# A minibinder against a Rhodobacterales aldolase

The target is a Rhodobacterales protein annotated as 2,4-dihydroxyhept-2-ene-1,7-dioic acid aldolase, possibly a single domain of it. Its binding site spans helices, strands and loops, mixing hydrophobic side chains with polar and charged ones.

Target sequence: MQTQISNEGRFATPNASRYLQQLCKHFAHKIDVEYTEEEGRFAFPSAEVRLEAAKTELVAKITSVSADGIKTAQNVIDSHLERFAFREGFKNMDWSD

Starting binder, 71 residues: RSSDPRDRAAFEVFLRELIRRQGNFRAFIARYRERIFRAFREIYRKFRREGISIEKNFAQFAQEVTRKLFQ

In silico complex, binder last:
Amino acid sequence: MQTQISNEGRFATPNASRYLQQLCKHFAHKIDVEYTEEEGRFAFPSAEVRLEAAKTELVAKITSVSADGIKTAQNVIDSHLERFAFREGFKNMDWSD
Amino acid sequence: RSSDPRDRAAFEVFLRELIRRQGNFRAFIARYRERIFRAFREIYRKFRREGISIEKNFAQFAQEVTRKLFQ
């Protein structure tokens, strides 16, 4: 059994649901994405991602068997949020590692 | 811009290495194979132009392919 590792990112924002839906809608053009206004789920080639939107916080939970898979998922999420949340000056989520 | 057999051969090597090094997402690869190939080909050609060894920089290469895929 391959050992899974996990990582969690947080972004304090009153617009968490909007950003979750923007991320999921954008990725849904590329791959299958399941999402609501409050939760999202999809996979990258080397990682799985779950998004959760609270009233004041967006949370991204990443699982993978490899540290490189985690880093890639973090990079893709951060780069897209930087574009969507530019008005809030977003640069990266607060990742647990 | 026609498909180059060398690009396809290199792609198969890349997929085997991706599964071996970073985990097995076989269903994802099978479902999105052509979309992954298009992203791979752009980054593959970039690394070749810049003289960057994919073997020595595999994590960077795979990350760039994924970024391109989700651009």
């Amino acid at each position: 059994m391959q050992t899974q590792i996990s990582n969690e990112g947080r972004f304090a924002t009153p617009n968490a649901s909007r950003y979750l839906q923007q991320l999921c809608k954008h990725f849904a053009h590329k791959i299958d994405v399941e999402y609501t206004e409050e939760e999202g789920r999809f996979a990258f080639p080397s990682a799985e991602v779950r998004l959760e939107a609270a009233k004041t916080e967006l949370v991204a939970k990443i699982t993978s068997v490899s540290a490189d898979g985690i880093k890639t998922a973090q990079n893709v999420i951060d780069s897209h949020l930087e574009r969507f949340a530019f008005r809030e000056g977003f640069k990266n989520m607060d990742w647990s590692d | 811009r026609s498909s180059d057999p060398r690009d396809r051969a290199a792609f198969e090597v890349f997929l085997r290495e991706l599964i071996r090094r970073q985990g097995n997402f076989r269903a994802f690869i099978a479902r999105y194979r052509e979309r992954i190939f298009r992203a791979f080909r752009e980054i593959y050609r970039k690394f070749r132009r810049e003289g960057i060894s994919i073997e020595k920089n595999f994590a960077q290469f795979a990350q760039e392919v994924t970024r391109k895929l989700f651009q």

All structures and outcomes here come from computation, and no affinity has been measured. Each round compares one substitution in the binder with the baseline, the best design so far.

## Binder helices 1 and 2

Is R31M a gain, a loss or neutral for binding? A predicted loss. In helix 2, R31 forms a salt bridge with target D32. Methionine has no charge to offer that aspartate, which may explain why the variant cannot be placed reliably on the target.

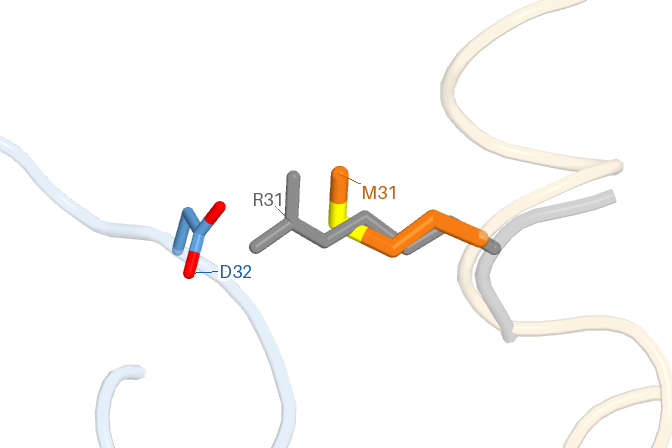
R31M beside target D32, with the old side chain gray, the new one orange and target residues blue. In every panel, a dashed line is a polar contact in that particular model; the text counts only contacts that most of the models share.

Might L18V make this a weaker binder? Yes, it is predicted to be weaker. L18, in helix 1, only grazes target P45 and S46, and the valine variant has no dependable bound model. Such light contact explains little, though β-branched valine generally suits helices less well than leucine.

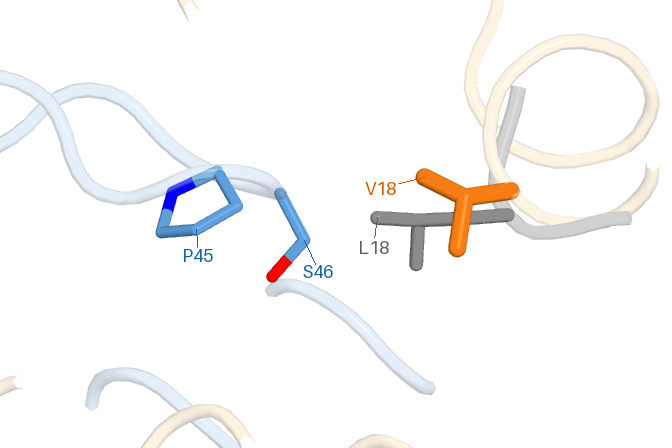
L18V near target P45 and S46.

If we make I36F, do we lose affinity? No, predicted affinity rises, and F36 enters the baseline. I36, in helix 2, has no consistent contact with the target, whereas phenylalanine reaches target P45. Binder F70 also gains contact with that proline, while binder A59 leaves target D68. Aromatic rings stack well against proline, a plausible source of the gain.

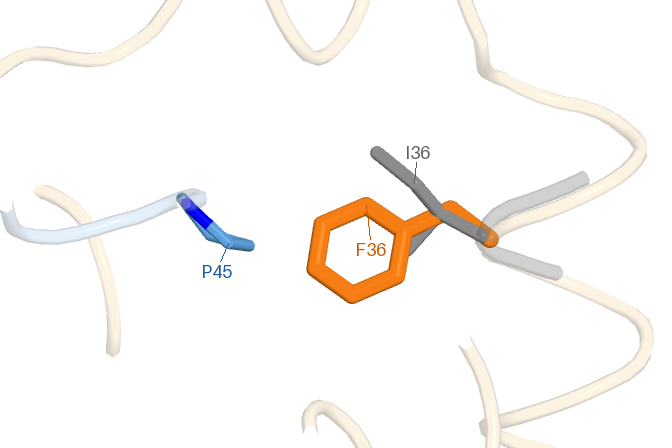
I36F with target P45.

## The binder's C-terminal end and position 22

Would Q71S be a step backward? No, in the model it is more like standing still, so Q71 stays. Either terminal residue hydrogen-bonds to target H26 through its backbone, which probably makes the side chain less important. Binder F70 loses contact with target P45 at no evident cost.

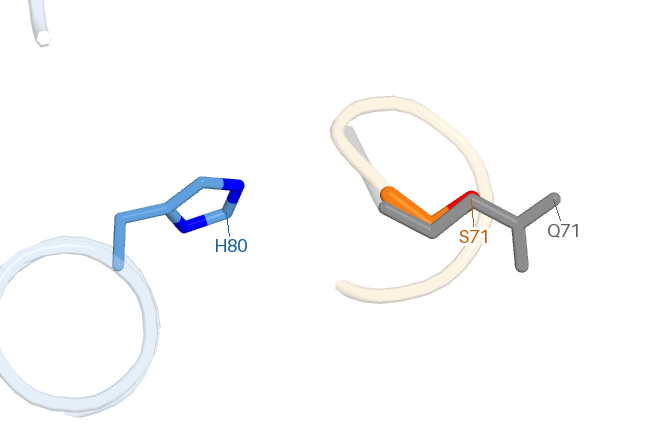
Q71S near target H80.

Which binds more strongly, Q22H or the baseline? The baseline is expected to. Q22, in helix 1, hydrogen-bonds to target S46 and lies against S46, S66 and D68. Histidine still touches S46, but bonds to S66 instead and leaves D68. Elsewhere, binder R35 gains contacts with target H29 and K30, while binder R67 loses target N75. The stiffer ring may shift how the whole binder sits.

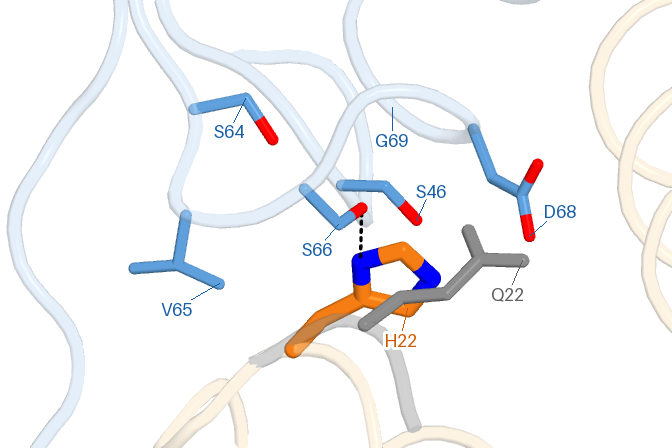
Q22H among target residues including S46, S66 and D68.

Does L69M compromise recognition of the target? No, predicted recognition improves greatly, and M69 is carried forward. In helix 3, leucine brushes target K30 and P45, while methionine brushes K30 and I31. Binder R35 comes to rest on target K30, and binder F70 parts from P45. Flexible methionine may let its neighbors settle better, but these small changes do not account for so large a gain.

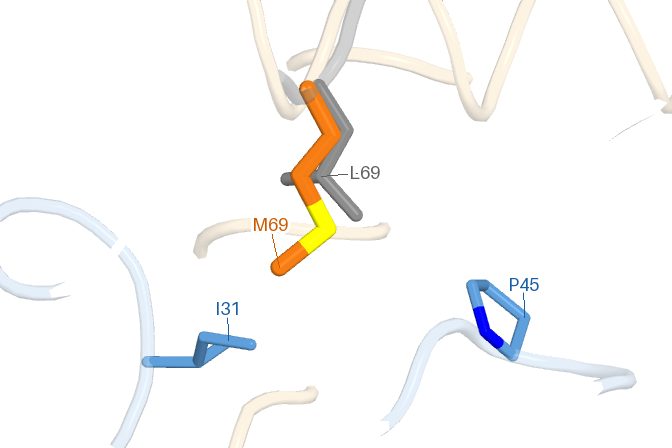
L69M with target I31 and P45.

Does F70S count as a gain, a loss or neutral? A large predicted loss. The F70 ring, at the end of helix 3, nestles among target F27, K30, I31 and F44, while its backbone hydrogen-bonds to target H26 and H80. Small, polar serine presumably leaves this mostly hydrophobic pocket empty, and no convincing complex emerges.

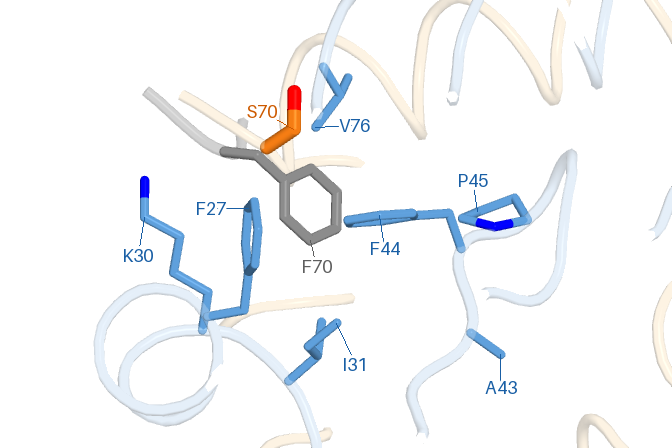
F70S among target residues including F27, K30, I31 and F44.

Could Q22N weaken the binder? Yes, computed binding is weaker. In this baseline, Q22 hydrogen-bonds to target S46 and touches D68. Asparagine contacts target S46 and S66, moving the hydrogen bond to S66 and giving up D68. The amide is the same but the chain is one carbon shorter, suggesting that reach matters.

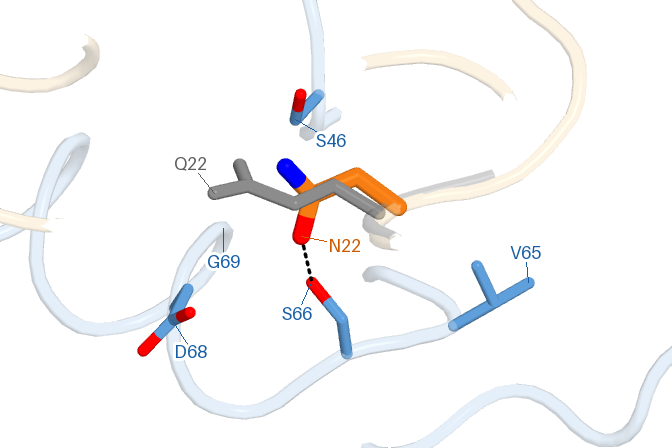
Q22N near target S46, S66 and D68.

## The face of binder helix 3

Do we lose affinity with R67D? Yes, predicted affinity falls sharply. R67 lies against target N75 and hydrogen-bonds to it. Aspartate is much shorter, oppositely charged and unable to donate a side-chain hydrogen bond, so it probably cannot fill that role. The variant's placement is uncertain.

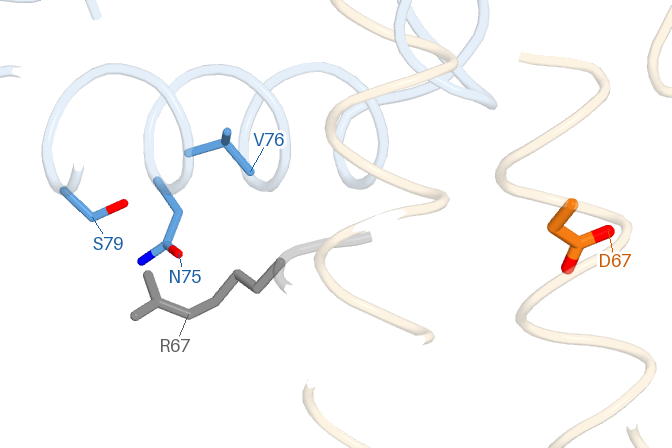
R67D laid onto the earlier design's pose, with target N75, V76 and S79.

Would T66F set the binder back? Yes, modelled binding worsens greatly. T66 fits against target P45 and T72, while the phenylalanine variant yields no trustworthy bound structure. A space that suits compact threonine is probably too tight for the ring.

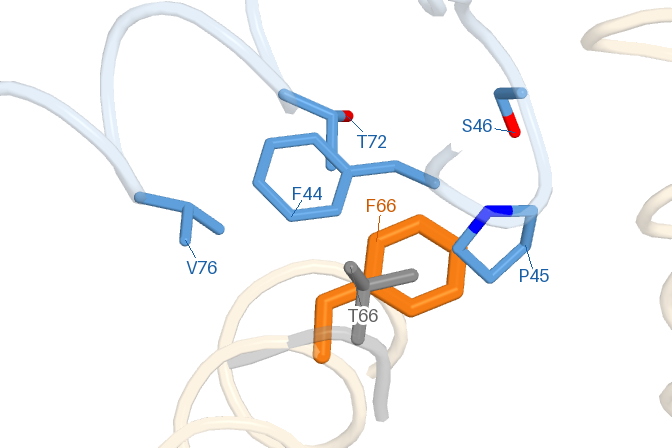
T66F among target residues including P45, T72 and V76.

How does Q63K rank against the baseline? The baseline is predicted to bind far more strongly. Glutamine and lysine both rest on target T72 and N75, so the contacts leave this round unexplained. An unwelcome positive charge near target K71 is one possibility.

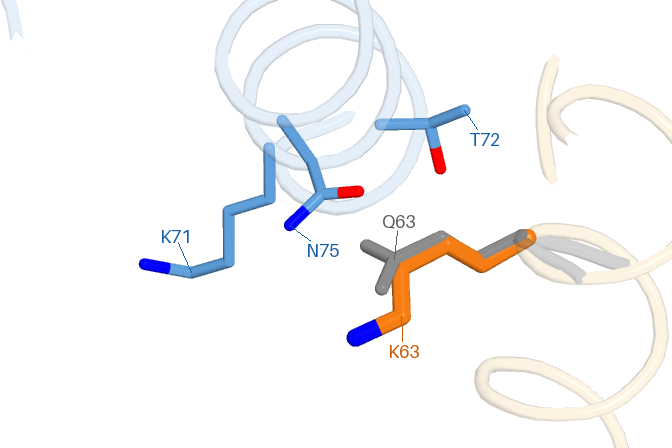
Q63K with target K71, T72 and N75.

## The target's polar edge and hydrophobic pocket

Does Q22E compromise recognition? Yes, predicted recognition suffers. Glutamate keeps glutamine's hydrogen bond to target S46 and sits against S46, S66 and D68. However, it brings a negative charge close to that of D68, making repulsion the likely cost.

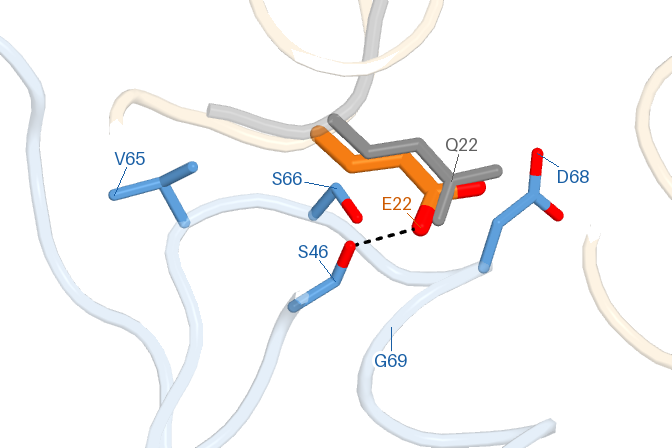
Q22E near target S46, S66 and D68.

Should we call F70Y a gain, a loss or neutral? A computed loss. Tyrosine retains the backbone bonds to target H26 and H80 and the contacts with F27, I31 and F44. It trades target K30 for P45 and V76, and adds a hydrogen bond to the backbone of target A43. That bond may not repay the cost of removing the hydroxyl from water.

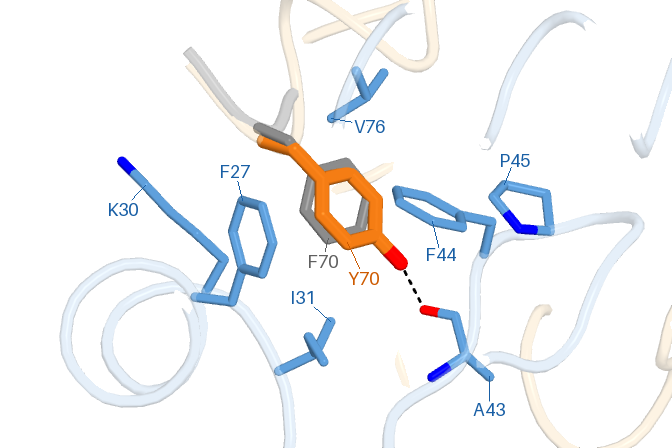
F70Y among target residues including F27, I31, A43 and F44.

Might M69E give a weaker binder? Yes, a much weaker one by prediction. M69 touches target K30 and I31 only lightly, yet with glutamate the model finds no reliable binding arrangement. Since leucine and methionine both fare better, this spot near I31 seems to prefer a nonpolar side chain.

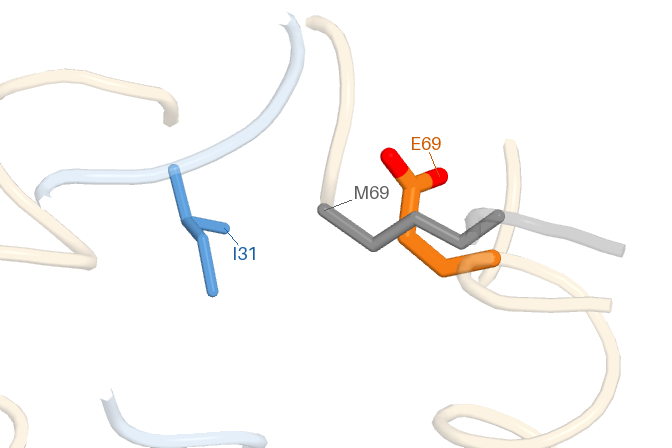
M69E beside target I31.

If we make Q22L, does affinity drop? Yes, predicted affinity drops steeply. Leucine cannot reproduce glutamine's hydrogen bond to target S46, and it would present a greasy surface to target D68. No well-defined complex results. It fares worse than the polar replacements, suggesting that polarity matters here.

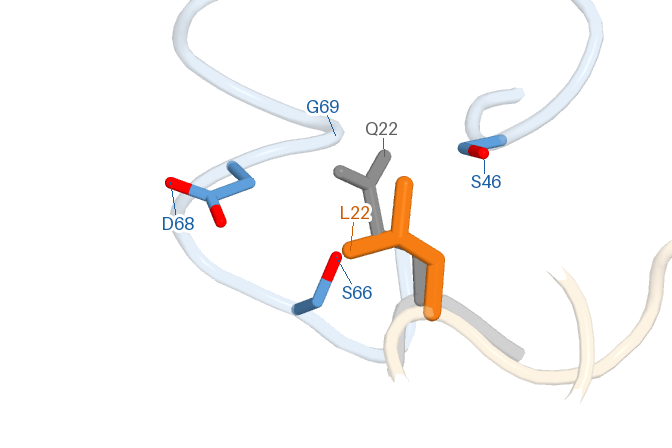
Q22L with target S46, S66, D68 and G69.

## The loop after binder helix 1

Would N24A be a step backward? No, it is a large predicted step forward, and A24 joins the baseline. N24 has only a glancing contact with target Q2, while alanine skims target P45 and S46. Next door, binder F25 gains a backbone-to-backbone hydrogen bond with target P45 and a contact with E48. Binder Q22 loses its hydrogen bond to target S46, so that bond appears dispensable here, and binder F70 leaves target K30. The smaller side chain may help indirectly, by letting the loop seat more closely.

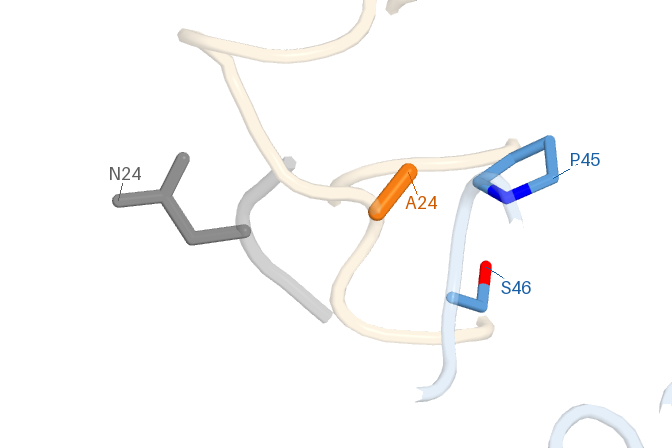
N24A with target P45 and S46, the old binder laid onto the new pose.

## The whole interface

The best design combines I36F, L69M and N24A. It ranks far above the starting binder, and its interface is predicted with confidence.

Final sequence: RSSDPRDRAAFEVFLRELIRRQGAFRAFIARYRERFFRAFREIYRKFRREGISIEKNFAQFAQEVTRKMFQ

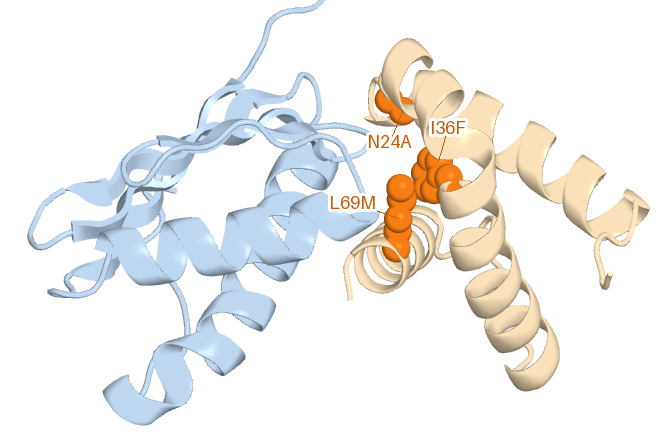
The final complex, with the target pale blue, the binder pale orange and the side chains that differ from the start as orange spheres.

The predictions favor an aromatic core on the binder: F25, F28 and F36 around target P45, and F70 in the pocket formed by target F27, I31 and F44. Of these, F25 and F28 are supported by modelled contacts alone. Beside the core, the preferred residues are small alanine at 24, compact threonine at 66, flexible nonpolar methionine at 69, and leucine over valine at 18.

Around the edge, the predictions favor polar side chains with enough reach. Binder R31 and Y32 meet target D32, binder Q63 and R67 meet target N75, and neutral binder Q22 lies beside target D68. Position 71 works through its backbone and accepts serine.

The predictions argue against removing the charge at binder position 31, placing an acid at 22, 67 or 69, and putting lysine at 63. They also disfavor a bulky ring at 66, serine or tyrosine at 70, and a shorter, ring-shaped or hydrophobic replacement for Q22.